# Fitting a nanobody to an antitoxin's helical surface

A phenylalanine projects from a helix of the target, an antitoxin Xre/MbcA/ParS-like toxin-binding domain-containing protein, and meets both the framework and the CDR2 loop of a nanobody binder.

Target: MTRPDPISTSPLAKQAFDIIQHLDKLVGPAEAQMWMLRGNELLGGDNPVAAIKDRRLPDVRKAVRAVAMEKGLFAEPFLPPSQRK

Starting nanobody: EVQLVESGGGLVQPGGSLRLSCAASGSIFNIKFMAWYRQAPGKGRELVAGIIDDSPLIYADSVKGRFTISRDNAKNTLYLQMNSLRPEDTAVYYCAFLVQDVVTGEPLSYWGQGTLVTVSS

All structures and binding outcomes here are computed, not measured. Numbering is sequential along each chain and follows no antibody scheme. Each trial modifies the current lead, initially the starting nanobody, and substitutions carry forward only where stated.

## Trial 1: D54W+P107V

Binder D54 forms a salt bridge with target K53, while P107 in CDR3 rests on target M34, L37 and R38. What does D54W+P107V do to affinity?

Result: Predicted affinity falls sharply, and no reliable pose emerges. Losing the charge pair or proline's rigidity could be responsible.

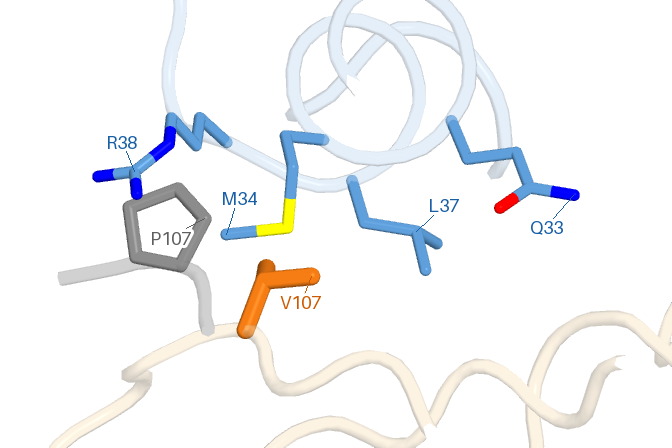
P107V beside target Q33, M34, L37 and R38, with the old side chain gray, the new one orange and target residues blue. Each close-up shows one of several predicted models, with close polar atoms joined by dashes; a bond that most other predictions lack is treated as absent in the text.

## Trial 2: K32H

Binder K32, in CDR1, lies against target L37. Which direction does binding move with K32H?

Result: Downward, in the prediction. Histidine still meets target L37, so the contacts do not explain the decline.

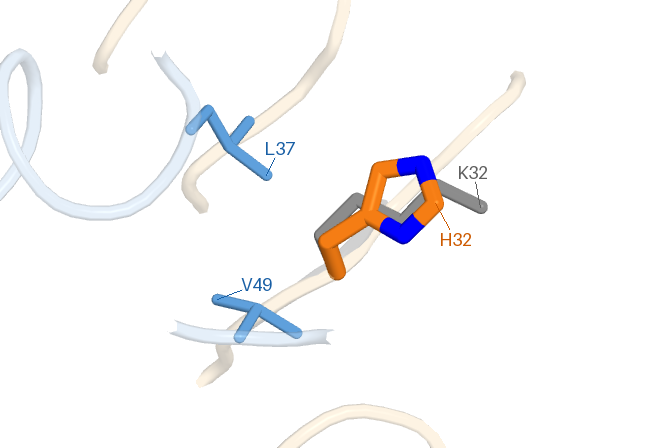
K32H with target L37 and V49.

## Trial 3: E106G+S109T

In CDR3, E106 pairs with target R38, and S109 hydrogen-bonds to target Q33. Does E106G+S109T give the target a stronger partner than the current lead?

Result: No, a weaker one is predicted. Glycine makes no lasting contact, and threonine only grazes target Q33 and M34. Either lost polar interaction may matter.

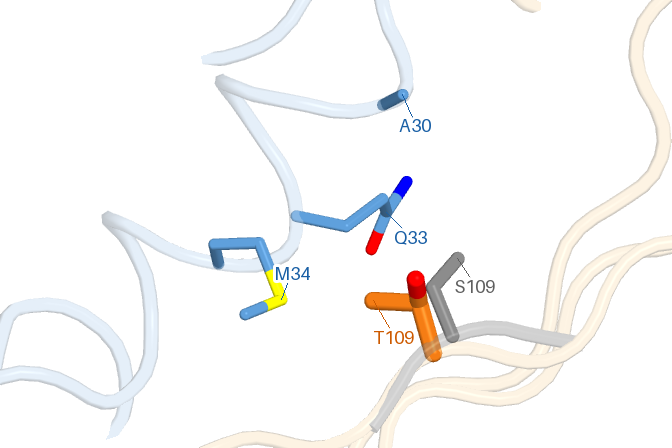
S109T with target A30, Q33 and M34.

## Trial 4: I58F+Y59I

In CDR2, I58 sits against target A13 and F17, and Y59 brushes that phenylalanine. Statement: I58F+Y59I would impair recognition. True?

Result: True, predicted recognition suffers badly. Without a dependable pose, neither substitution can be singled out.

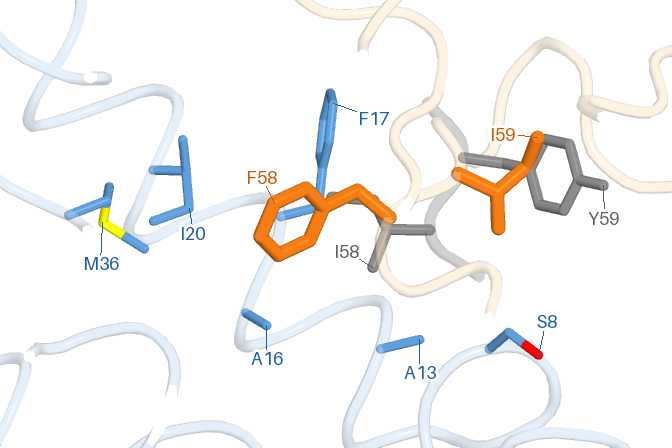
I58F+Y59I with target S8, A13, F17 and I20.

## Trial 5: K32Y

Binder K32 leans on target L37. What does K32Y do to affinity?

Result: It greatly lowers predicted affinity, leaving the pose uncertain. A long, rigid aromatic side chain may fit poorly where lysine can bend.

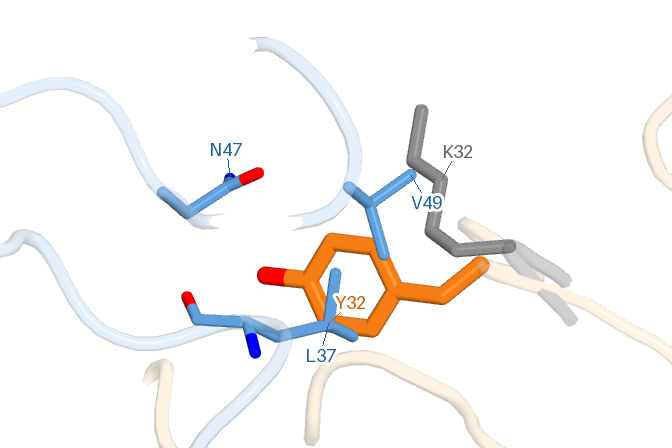
K32Y laid onto the earlier design's pose, near target L37, N47 and V49.

## Trial 6: D54G+L98I

Binder D54 pairs with target K53, and L98 in CDR3 contacts target Q33 and L37. Which way does binding move with D54G+L98I?

Result: Steeply downward in the model, with no trustworthy pose. The lost charge, added flexibility or different branching could each contribute.

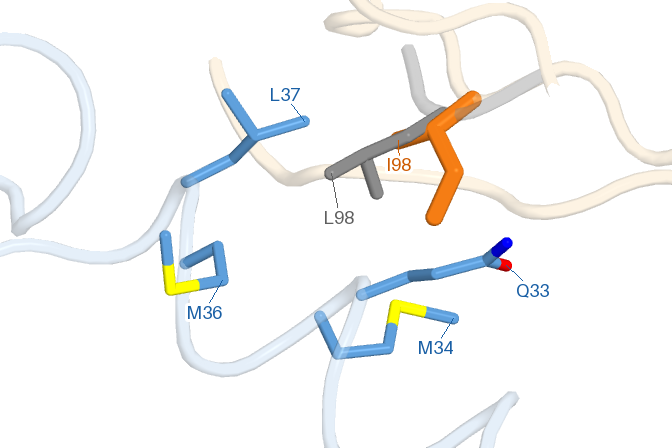
L98I with target Q33, M34, M36 and L37.

## Trial 7: P56L

P56, in CDR2, only skims target L12. Does P56L give the target a stronger partner?

Result: Yes, a stronger one is predicted, and this variant becomes the current lead. Leucine reaches target I7, L12 and A13. Covering this hydrophobic patch apparently outweighs losing the salt bridge between binder D54 and target K53.

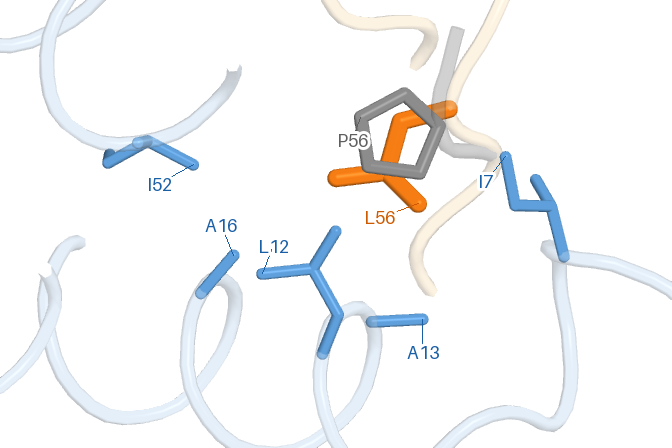
P56L with target I7, L12, A13, A16 and I52.

## Trial 8: F33L

F33, in CDR1, presses against target I20 and Q33. Statement: F33L would impair recognition. True?

Result: True, modelled recognition weakens. Leucine loses target I20 and hardly reaches Q33, suggesting that the ring fills space leucine cannot. A new hydrogen bond from binder Y37 to target D24 does not compensate.

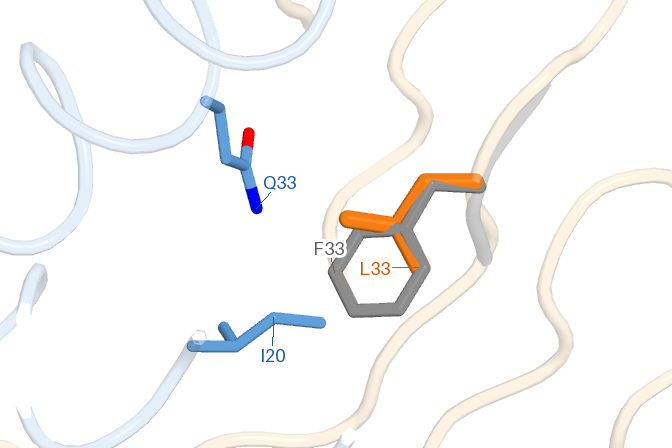
F33L with target I20 and Q33.

## Trial 9: S55D

S55, in CDR2, lightly touches target I7. What does S55D do to affinity?

Result: Nothing meaningful; predicted affinity holds steady. Aspartate forms a salt bridge with target K53, which gains packing from binder I52 and L56 but loses it from binder D53. These exchanges may cancel.

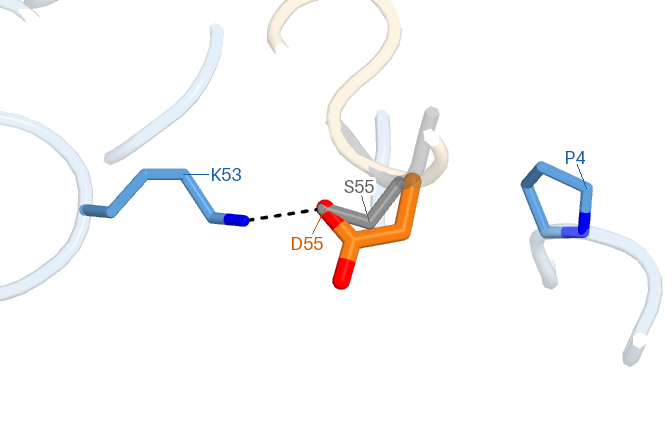
S55D with target P4 and K53.

## Trial 10: Y59D

Binder Y59 grazes target S8 and F17. Which direction does binding move with Y59D?

Result: Nowhere; computed binding stays about flat. Aspartate just brushes target F17, suggesting that the tyrosine ring contributes little here.

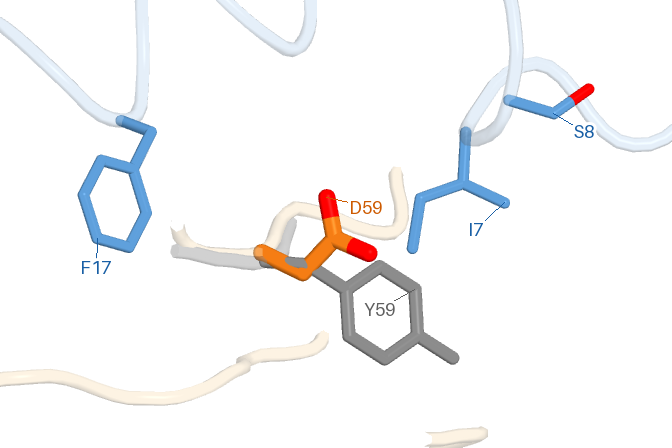
Y59D with target I7, S8 and F17.

## Trial 11: L98I+L108Y

In CDR3, L98 rests on target Q33 and L37, while L108 skims target M34. Does L98I+L108Y make a stronger partner?

Result: No, a weaker one is expected. Both positions keep their contacts. Elsewhere, binder L57 gains target I7 and binder E106 pairs with target R38, but binder F33 loses target I20 and binder S109 its hydrogen bond to target Q33. The losses may outweigh the gains.

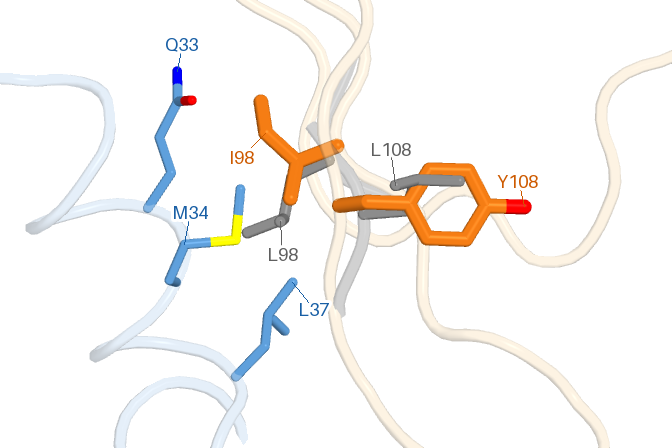
L98I+L108Y with target Q33, M34 and L37.

## Trial 12: L56T+I58M

Binder L56 covers target I7, L12 and A13, and binder I58 meets target A13 and F17. Statement: L56T+I58M would impair recognition. True?

Result: True, according to the prediction. Threonine retains only target A13, while methionine lies against target A16, F17 and I20. Uncovering the hydrophobic patch is a plausible cause, though methionine may share the responsibility.

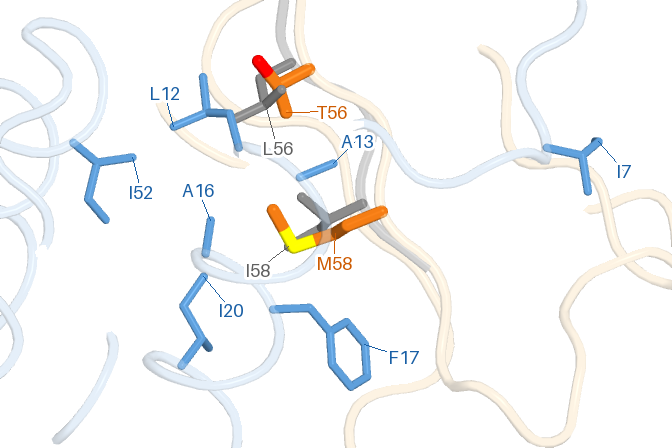
L56T+I58M with target I7, L12, A13, A16, F17 and I20.

## Trial 13: I58W+Y59T

Binder I58 contacts target A13 and F17, while binder Y59 brushes target S8 and F17. What does I58W+Y59T do to affinity?

Result: Predicted affinity hardly changes, although the pose shifts. Tryptophan meets target F17 and Q21, and threonine grazes target I7 and T9. Binder F33 and I52 gain packing on target F17, perhaps offsetting lost framework contacts with target K14, F17 and I20.

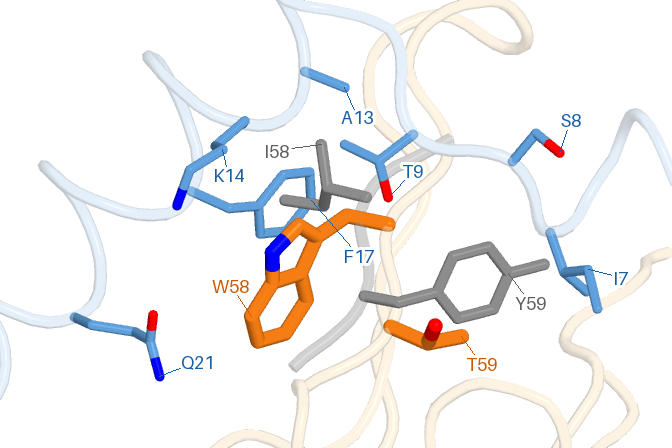
I58W+Y59T with target I7, T9, A13, F17 and Q21.

## Trial 14: L98D+P107M

Binder L98 touches target Q33 and L37, and binder P107 spans target M34, L37 and R38. Which way does binding move with L98D+P107M?

Result: Far downward, as modelled. Aspartate keeps only target Q33, and methionine only target M34. CDR2 also loses its salt bridge to target K53 and packing on target L12, despite gaining other contacts. Withdrawing nonpolar cover from target L37 probably contributes.

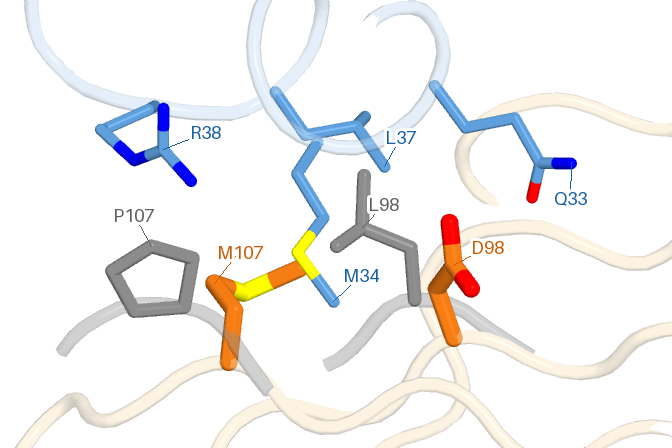
L98D+P107M with target Q33, M34, L37 and R38.

## Trial 15: P107I

The ring of binder P107 lies on target M34, L37 and R38. Does P107I offer the target a stronger partner?

Result: No, a weaker one is predicted. Isoleucine keeps target M34 and L37 but loses R38, and binder F33 slips off target I20. Proline's shape seems to matter beyond its nonpolar character.

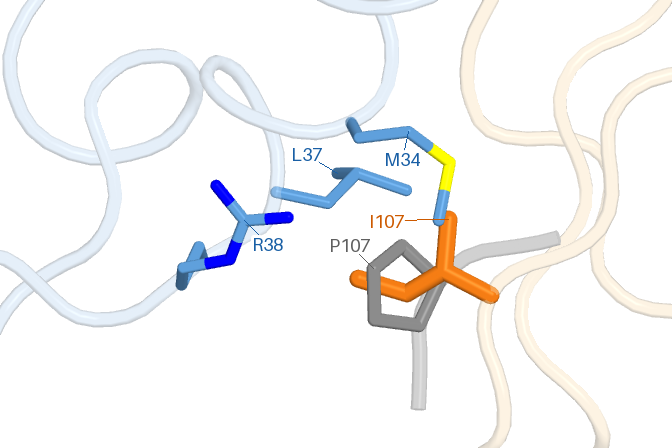
P107I with target M34, L37 and R38.

## Trial 16: L98Q

Binder L98 presents a nonpolar surface to target Q33 and L37. Statement: L98Q would impair recognition. True?

Result: True, computed recognition declines. Glutamine keeps both contacts and hydrogen-bonds to the backbone of target Q33, while binder E106 pairs with target R38. Removing water from the polar amide may cost more than these bonds repay.

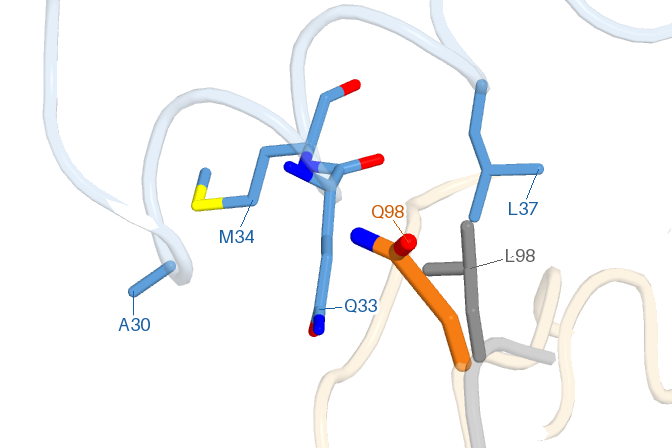
L98Q with target A30, Q33, M34 and L37.

## Trial 17: Y59W

Binder Y59 makes glancing contact with target S8 and F17. What does Y59W do to affinity?

Result: Predicted affinity stays about level. Tryptophan only skims target F17, consistent with a tolerant position at the interface's edge.

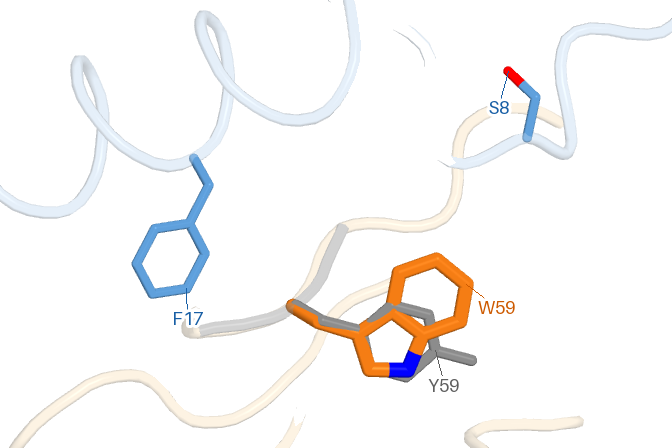
Y59W with target S8 and F17.

## Trial 18: K32H+D54G

Binder K32 contacts target L37, while binder D54 has no lasting target contact in the current lead. Which direction does binding move with K32H+D54G?

Result: Upward in the prediction, and both substitutions carry forward. Histidine still meets target L37 and glycine has no steady partner, so these contacts leave the gain unexplained. Glycine might let CDR2 settle differently, but neither substitution is tested alone alongside L56, and K32H by itself sets the starting design back.

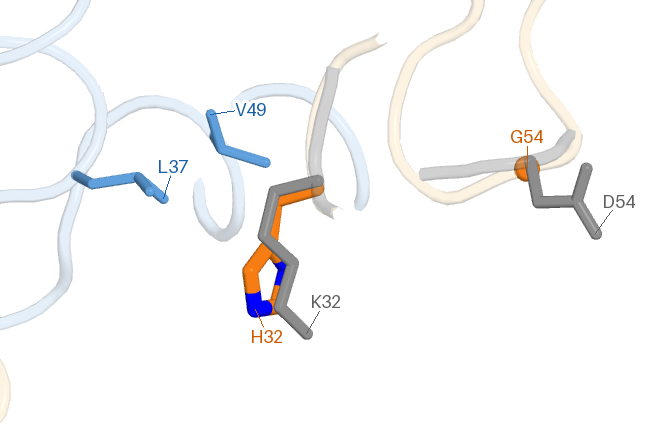
K32H+D54G with target L37 and V49.

## The final design: K32H+D54G+P56L

The best design overall is: EVQLVESGGGLVQPGGSLRLSCAASGSIFNIHFMAWYRQAPGKGRELVAGIIDGSLLIYADSVKGRFTISRDNAKNTLYLQMNSLRPEDTAVYYCAFLVQDVVTGEPLSYWGQGTLVTVSS

Its predicted binding is far better than the starting nanobody's, with moderate confidence in the modelled interface.

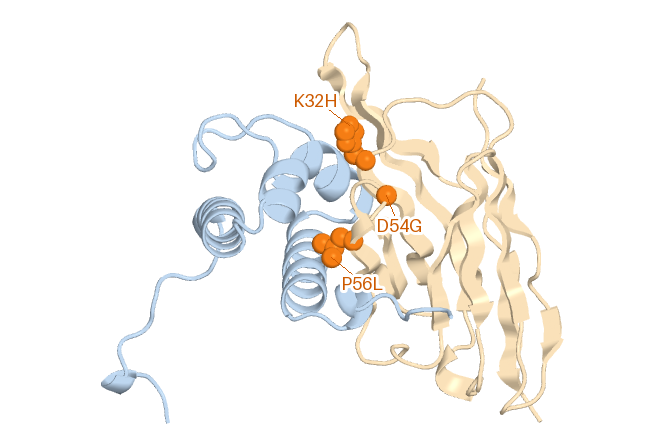
The whole final complex, target pale blue and binder pale orange, with side chains that differ from the start as orange spheres.

## What this target wants

The predictions favor well-fitted nonpolar side chains over the target's helices. The clearest gain comes from leucine at binder position 56, beside target L12 and A13. Binder L47, I58 and A60 surround target F17, and binder F33 supplies an aromatic ring against target I20. Around target Q33, M34 and L37, the models prefer leucine at binder position 98 and proline at 107, while framework Y37 and W111 rest on target P29.

Polar contacts complete the final model: binder D61 with target K14, binder S109 with target Q33, and binder S55 with target K53. Extra salt bridges or hydrogen bonds bring no dependable gain. Binder position 59 tolerates very different side chains, and H32 with G54 is favored as a pair alongside L56.

In the binder, the predictions discourage tyrosine at 32, shrinking F33 to leucine, placing a polar side chain at 98 and replacing P107.